# A minibinder against NifQ

Our target is the nitrogen fixation protein NifQ, from Pseudomonadota.

Target sequence: MSSTAPISDSVTSCHCRLIGAAAHRNDAVESVLARIIASWAYGQSVLPEWLGLGELEFHRMLHHHFPIIQPQSLLGYDHAPMCENNEEMDDLRKLLLNNRSQRSRSEHWLVEILIYGCLGKDHLWQDLGLWSRPDLSKLMADHFTPLYELNSKNMKWKKFLYKRLCETEGIYTCRAPSCEACADYSVCFGPED

Starting binder: MEADPKFTKAVRRLIRMLERSGRIDPEQLKRLLIAAFDSDASEEAIERNRRRLQQFMFDQMDK

Backbone model:
């Protein structure tokens, strides 16, 4: 599976405007948000209206990180509505909140964005509208460092997150990234009675 | 399936995720579910069958 996606001129132009409008120099969260927002503004992600933050928090996030940006310039695409909260989303929210790096207040916005990405059909980095898998790994390293360190085998992020939910709930999981890589393969797929 | 509500919740969550991806073999999933929730099986067989179900579901996430 490819770890990169083609990026349109519209998305690139929007990203440049967001970077030029960033409130804080050298702020890693603004770099990753600019990519997510640019893709989202042109329908190049699965994220719903308001990035999944709701209207109030969306505007708070823009004011905090990109105060010069006119919000209307980002709102031309007809996004799907946000879905109602459910148990899966609550499980993911708890996992992500408990594993924030606590480097930025903006991490609570990233939690909601990541949840909606996890509800998508494809790889998490693609569903978020990031431009490569390393973009997602950097987001996790910067803002969800405990999860980044636990994913030492570089498992696909959706698979890792859902596997981690099982582990924190005390549900059995194979210690290897997959049973096919497990030294005791027969334990996982041995004869049935 | 109230005998193990944590396991049942975890399975349901993974099935919902896999249904969104559209990459699930329904016949193999059905067989694995039947085996994983077979109350007549020995405790050792139930544990083995649950590991098989979980491994199958996580392997489906590899695209």
């Amino acid at each position: 599976m490819s770890s990169t996606a083609p990026i349109s001129d519209s998305v690139t132009s929007c990203h440049c405007r967001l970077i030029g409008a960033a409130a804080h120099r050298n702020d890693a969260v603004e770099s990753v948000l600019a990519r997510i927002i640019a893709s989202w503004a042109y329908g190049q992600s699965v994220l719903p209206e308001w990035l999944g933050l709701g209207e109030l928090e969306f505007h708070r996030m823009l004011h905090h990180h990109f105060p010069i940006i006119q919000p209307q310039s980002l709102l031309g695409y007809d996004h799907a509505p946000m879905c109602e909260n459910n148990e899966e989303m609550d499980d993911l929210r708890k996992l992500l909140l408990n594993n924030r790096s606590q480097r930025s207040r903006s991490e609570h916005w990233l939690v909601e964005i990541l949840i909606y990405g996890c509800l998508g059909k494809d790889h998490l980095w693609q569903d978020l509208g990031l431009w490569s898998r390393p973009d997602l790994s950097k987001l996790m390293a910067d803002h969800f460092t405990p999860l980044y360190e636990l994913n030492s085998k570089n498992m696909k992020w959706k698979k890792f997150l859902y596997k981690r939910l099982c582990e924190t709930e005390g549900i059995y999981t194979c210690r290897a990234p997959s049973c096919e890589a497990c030294a005791d393969y027969s334990v996982c797929f041995g004869p049935e009675d | 399936m109230e005998a193990d509500p944590k396991f049942t919740k975890a399975v349901r969550r993974l099935i919902r995720m896999l249904e969104r991806s559209g990459r699930i073999d329904p016949e193999q999933l059905k067989r694995l579910l039947i085996a994983a929730f077979d109350s007549d099986a020995s405790e050792e067989a139930i544990e083995r069958n649950r590991r098989r179900l979980q491994q199958f579901m996580f392997d489906q996430m590899d695209k």

Every structure and outcome here is computed; none is a laboratory measurement.

## Helix 1 and the loops

We begin with valine in place of the binder's Met17, and this variant is predicted to perform like its parent, the starting design. Methionine reaches the target's Lys158 and Tyr162, while the shorter valine touches only Tyr162. Elsewhere, binder Arg16 gains a salt bridge to target Glu88, and binder Gln54 leaves target Tyr172. We keep the parent.

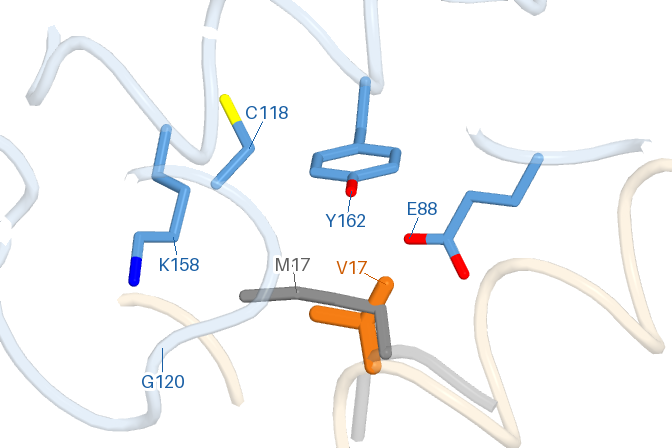
Valine in place of Met17, near target Lys158 and Tyr162, with the old side chain gray, the new one orange and target residues blue. The close-ups each come from a single predicted structure, whose polar contacts are dashed; a bond that most other predictions lack is treated as absent in the text.

What about phenylalanine in place of Ile24, with proline in place of Ser39? Predicted binding improves, and this becomes the parent. Neither loop position steadily touches the target, before or after. Yet binder Arg23 gains a hydrogen bond to the target's Lys121 backbone and a salt bridge to its Asp122, and binder Met61 meets target Lys158. The swaps may act through loop shape, though we cannot credit either alone.

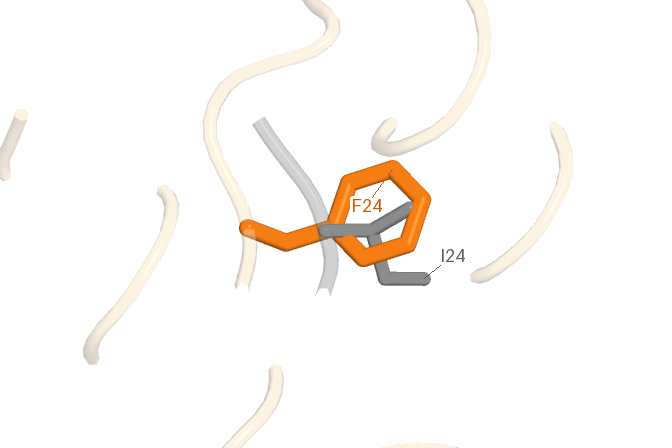
Phenylalanine in place of Ile24, with no target residue close enough to draw.

## Along helices 3 and 1

With glutamine in place of Arg51, predicted affinity holds steady. This helix 3 position trades packing against target Cys188 for target Thr173, while binder Met61 loses target Lys158. The positive charge seems dispensable here, but the parent stays.

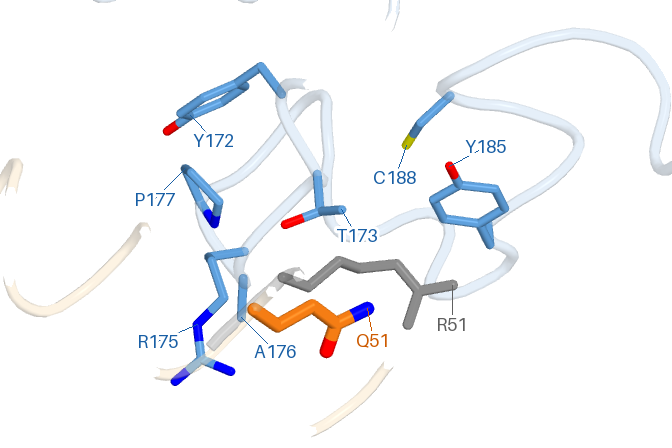
Glutamine in place of Arg51, near target Thr173 and Cys188.

The variant with glutamate in place of Arg16 and asparagine in place of Gln55 is expected to bind far more weakly than the parent. In helix 1, a salt bridge to target Glu88 gives way to two negative charges side by side. In helix 3, Gln55 rests on target Val187, whereas the shorter asparagine only grazes the target's Thr173, Arg175 and Cys188. Repulsion and lost packing could both contribute.

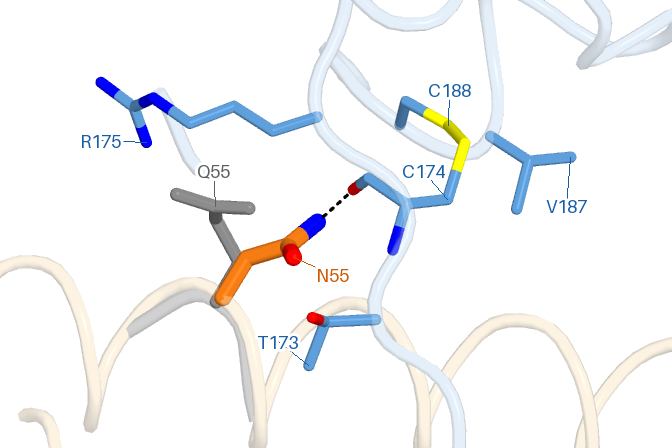
Asparagine in place of Gln55, near target Thr173, Arg175, Val187 and Cys188.

## Around the target's Tyr162

Take phenylalanine in place of Leu14, and the modelled binder falls far short of its parent. The ring keeps leucine's contact with target Tyr162 and adds target Cys166, and binder Arg12 pairs with target Glu87. But the binder's Lys9 loses its salt bridge to Glu87, its Met17 leaves Tyr162, and its Arg20 loses a hydrogen bond to the target's Cys118 backbone. The extra bulk probably unsettles helix 1.

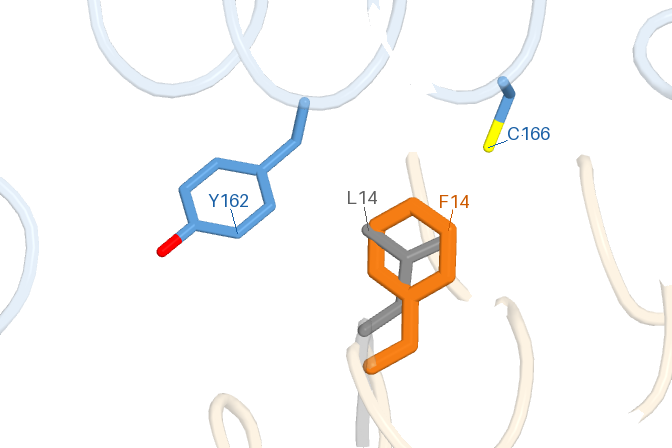
Phenylalanine in place of Leu14, beside target Tyr162 and Cys166.

As for glutamine in place of both Arg16 and Phe58, predicted binding suffers badly. No reliable pose emerges, so we can only ask what is removed. Arg16 supplies a salt bridge to target Glu88, and Phe58, in helix 3, lies against the target's Lys159, Tyr162, Lys163 and Cys166. An aromatic ring and lysine stems make a greasy surface, probably ill suited to a polar amide.

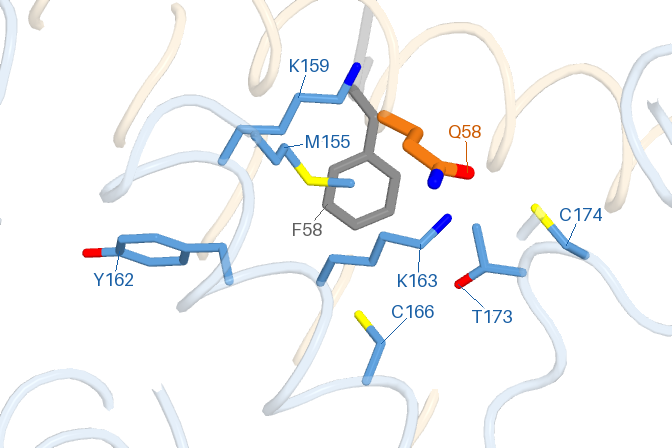
Glutamine in place of Phe58, overlaid on the parent's pose, near target Lys159, Tyr162, Lys163 and Cys166.

With proline in place of Arg20 and arginine in place of Glu47, computed affinity falls steeply, and the model cannot place the binder with confidence. Glu47 has no steady target partner. Arg20, however, forms a salt bridge with the target's Glu88, packs against its Leu119, and hydrogen-bonds to its Tyr162 and its Cys118 and Leu119 backbone. Proline cannot replace that network and may distort helix 1, making it the likelier cause.

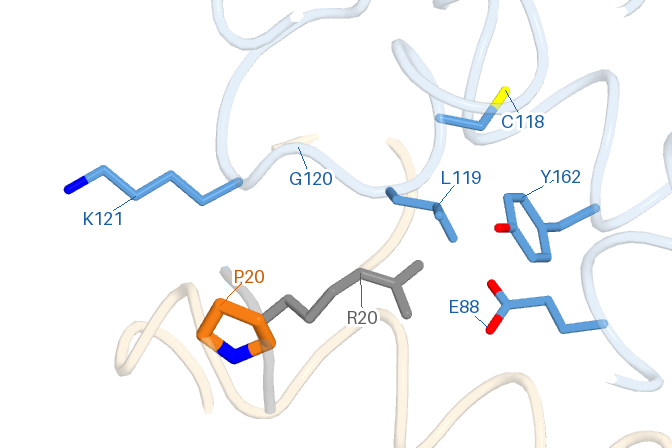
Proline in place of Arg20, overlaid on the parent's pose, near target Glu88, Cys118, Leu119 and Tyr162.

A variant with tyrosine in place of Phe58 and serine in place of Asp62 will presumably bind much more weakly. Tyrosine keeps the target's Lys159 and Lys163 and gains its Thr173, but loses its Tyr162 and Cys166, perhaps because the hydroxyl displaces the ring. Serine retains a backbone hydrogen bond with target Lys156 but gives up the packing and salt bridge with target Lys159. Binder Arg20 also lets go of target Cys118.

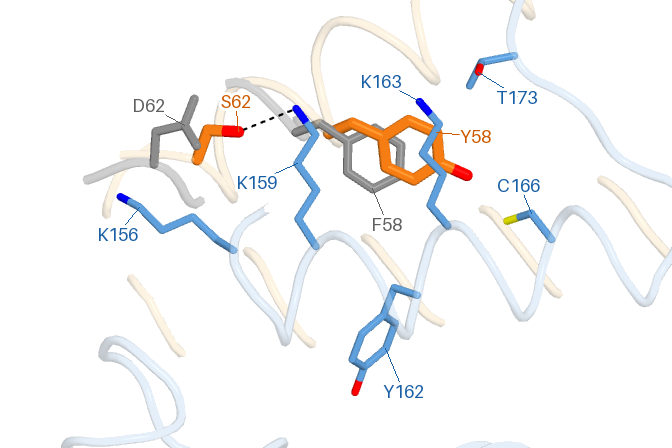
Tyrosine in place of Phe58 and serine in place of Asp62, near target Lys156, Lys159, Tyr162 and Thr173.

Consider tyrosine in place of Arg13, with leucine in place of Met17: this binder is predicted to trail its parent by a wide margin. Tyrosine packs broadly and hydrogen-bonds to the target's Asp91 and its Glu87 and Glu88 backbone, but arginine's salt bridges to target Asp91 and Glu169 disappear. Leucine touches target Tyr162 without reaching Lys158. The pose shifts, and binder Arg23 loses its partners. Added contacts apparently do not make up for these losses.

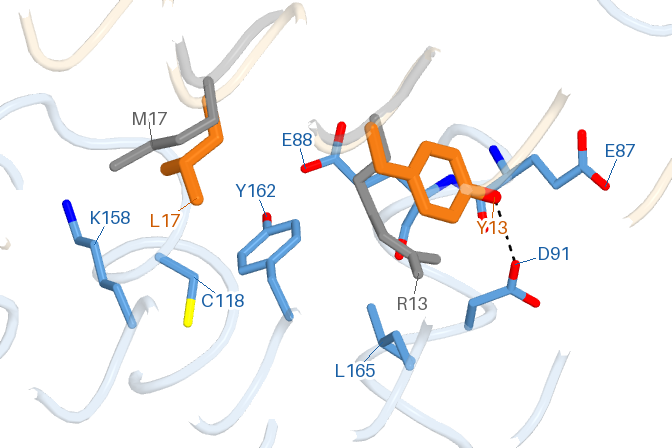
Tyrosine in place of Arg13 and leucine in place of Met17, with the parent overlaid on the new pose, near target Glu88, Asp91 and Tyr162.

Turning to serine in place of Phe58 and glutamate in place of Asp59, modelled binding suffers heavily. No trustworthy pose is found. Asp59 has no steady contact to lose, so suspicion falls on tiny, polar serine, which cannot cover the target surface beneath Phe58.

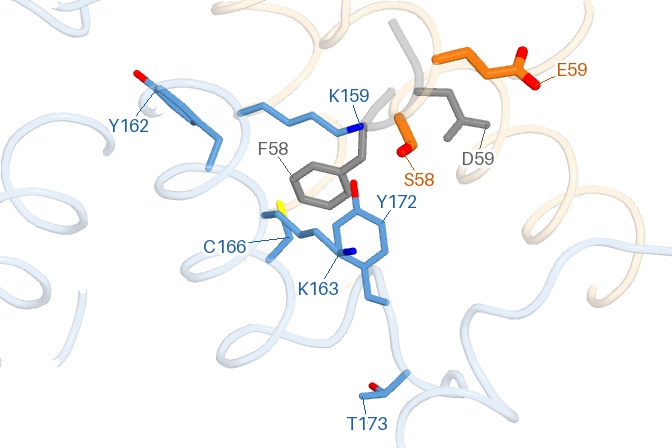
Serine in place of Phe58 and glutamate in place of Asp59, near target Lys159, Tyr162, Lys163 and Cys166.

## Helix 1 and the loop after it

With methionine in place of Arg13, predicted affinity falls. Methionine preserves the packing against the target's Glu88, Tyr162 and Leu165, but cannot form salt bridges with its Asp91 and Glu169, and the pose moves. This lone swap suggests that arginine's charge matters, beyond its long stem.

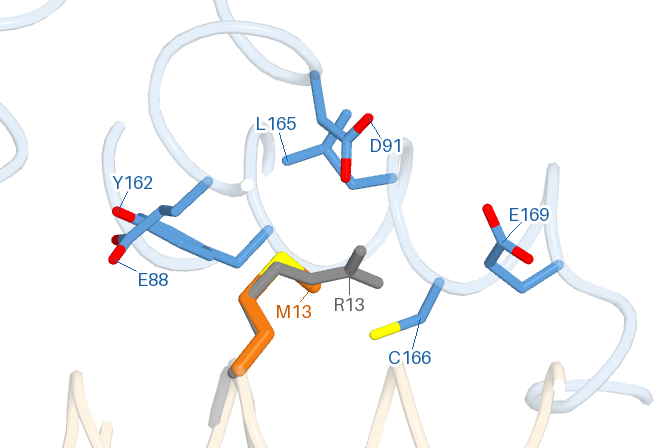
Methionine in place of Arg13, near target Glu88, Asp91, Tyr162, Leu165 and Glu169.

The variant with glutamine in place of Arg20 and valine in place of Arg51 should, by the model, bind far more weakly. Glutamine merely rests against target Lys121, abandoning arginine's network, and valine loses target Cys188. The binder shifts, and its Arg23 releases the target. Since position 51 tolerates glutamine, losing Arg20 probably matters more, though valine is untested alone.

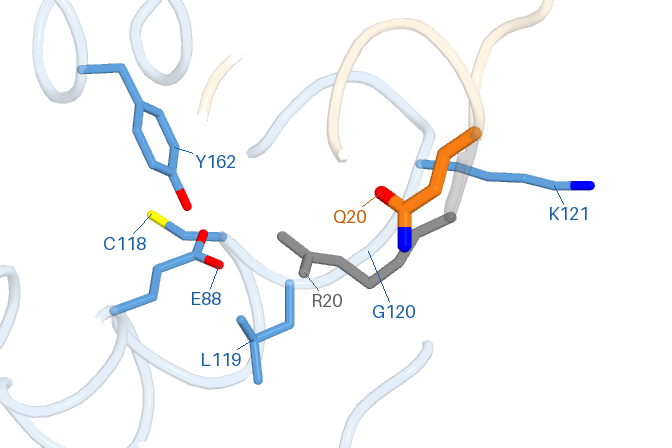
Glutamine in place of Arg20, near target Glu88, Cys118, Leu119, Lys121 and Tyr162.

Give the binder tyrosine in place of Ser21 and aspartate in place of Arg23, and it is predicted to underperform its parent severely. Serine only brushes target Lys121, whereas tyrosine packs against it and target Lys158. Aspartate loses arginine's bonds to target Lys121 and Asp122. The pose shifts, parting binder Leu14 from target Tyr162. Crowding, charge reversal or both could be responsible.

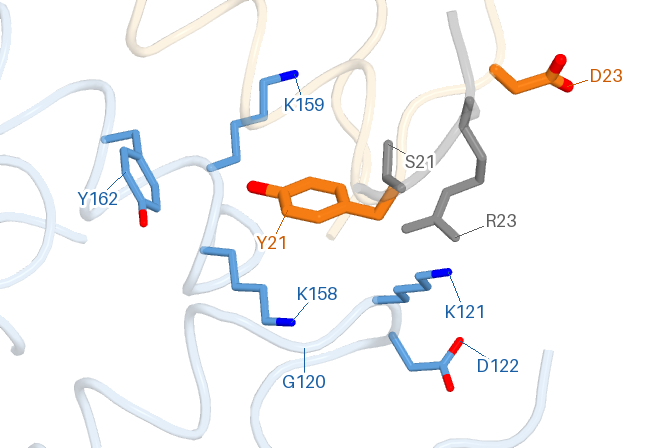
Tyrosine in place of Ser21 and aspartate in place of Arg23, near target Lys121, Asp122 and Lys158.

We return to valine in place of Met17, now alongside Phe24 and Pro39. Predicted binding improves, and this becomes the parent. As before, valine keeps target Tyr162 and gives up target Lys158, so the contacts do not explain the gain. A swap's value may depend on its background.

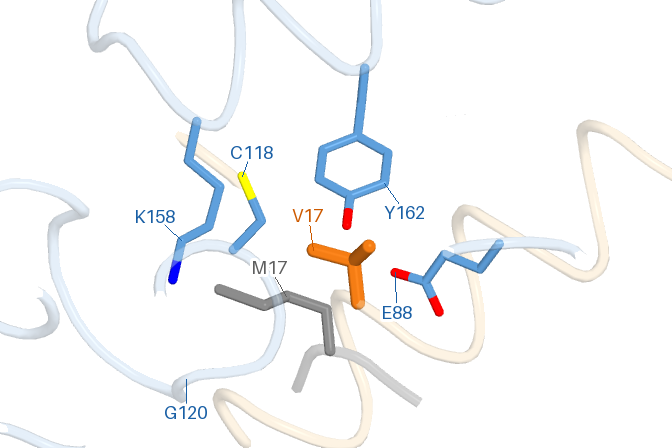
Valine in place of Met17, near target Lys158 and Tyr162.

## Helices 2 and 3

With glutamate in place of Gln28 and glycine in place of Arg52, computed affinity drops. Position 28, in helix 2, has no steady target contact either way. Arg52 only skims the target's Phe189 and Glu192, and glycine loses even that. Binder Phe58 gains target Tyr172, but binder Arg23 loses its partners. Flexible glycine may loosen helix 3, though the swaps cannot be separated.

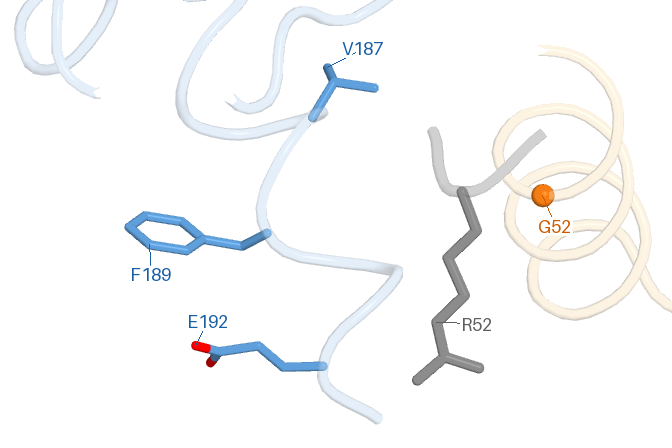
Glycine in place of Arg52, near target Phe189 and Glu192.

## What the target wants

The best design carries Val17, Phe24 and Pro39. It has a confidently modelled interface and is predicted to bind far better than the start.

Final binder: MEADPKFTKAVRRLIRVLERSGRFDPEQLKRLLIAAFDPDASEEAIERNRRRLQQFMFDQMDK

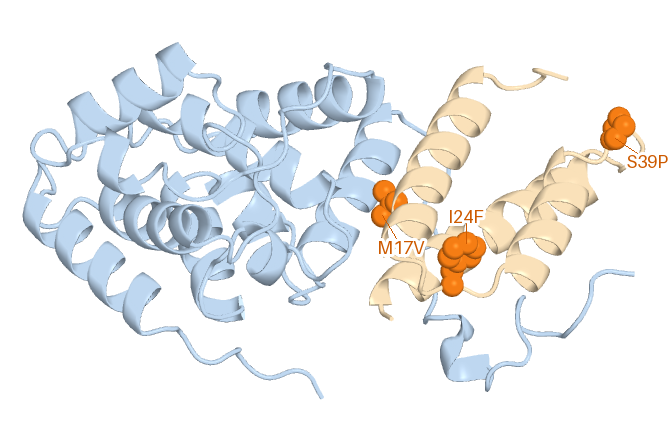
The final complex, with the target pale blue, the binder pale orange and side chains that differ from the start as orange spheres.

The predictions favor a nonpolar core around the target's Tyr162, built from binder Leu14, Val17, Phe58 and Met61. Around it, they favor matched charges. The binder's Lys9, Arg13 and Arg20 meet the target's acidic Glu87, Glu88, Asp91 and Glu169, with Arg20 also bonding to target backbone. Binder Arg23 pairs with target Asp122, and binder Asp62 with target Lys159.

They argue against extra bulk at binder position 14 and losing the charge at 13. Less certainly, since those swaps come in pairs, they discourage replacing Arg20, polar groups at 58, acids at 16 or 23, and glycine in helix 3. The binder's loops deserve attention too, because predicted binding can improve through residues that make no steady contact with the target.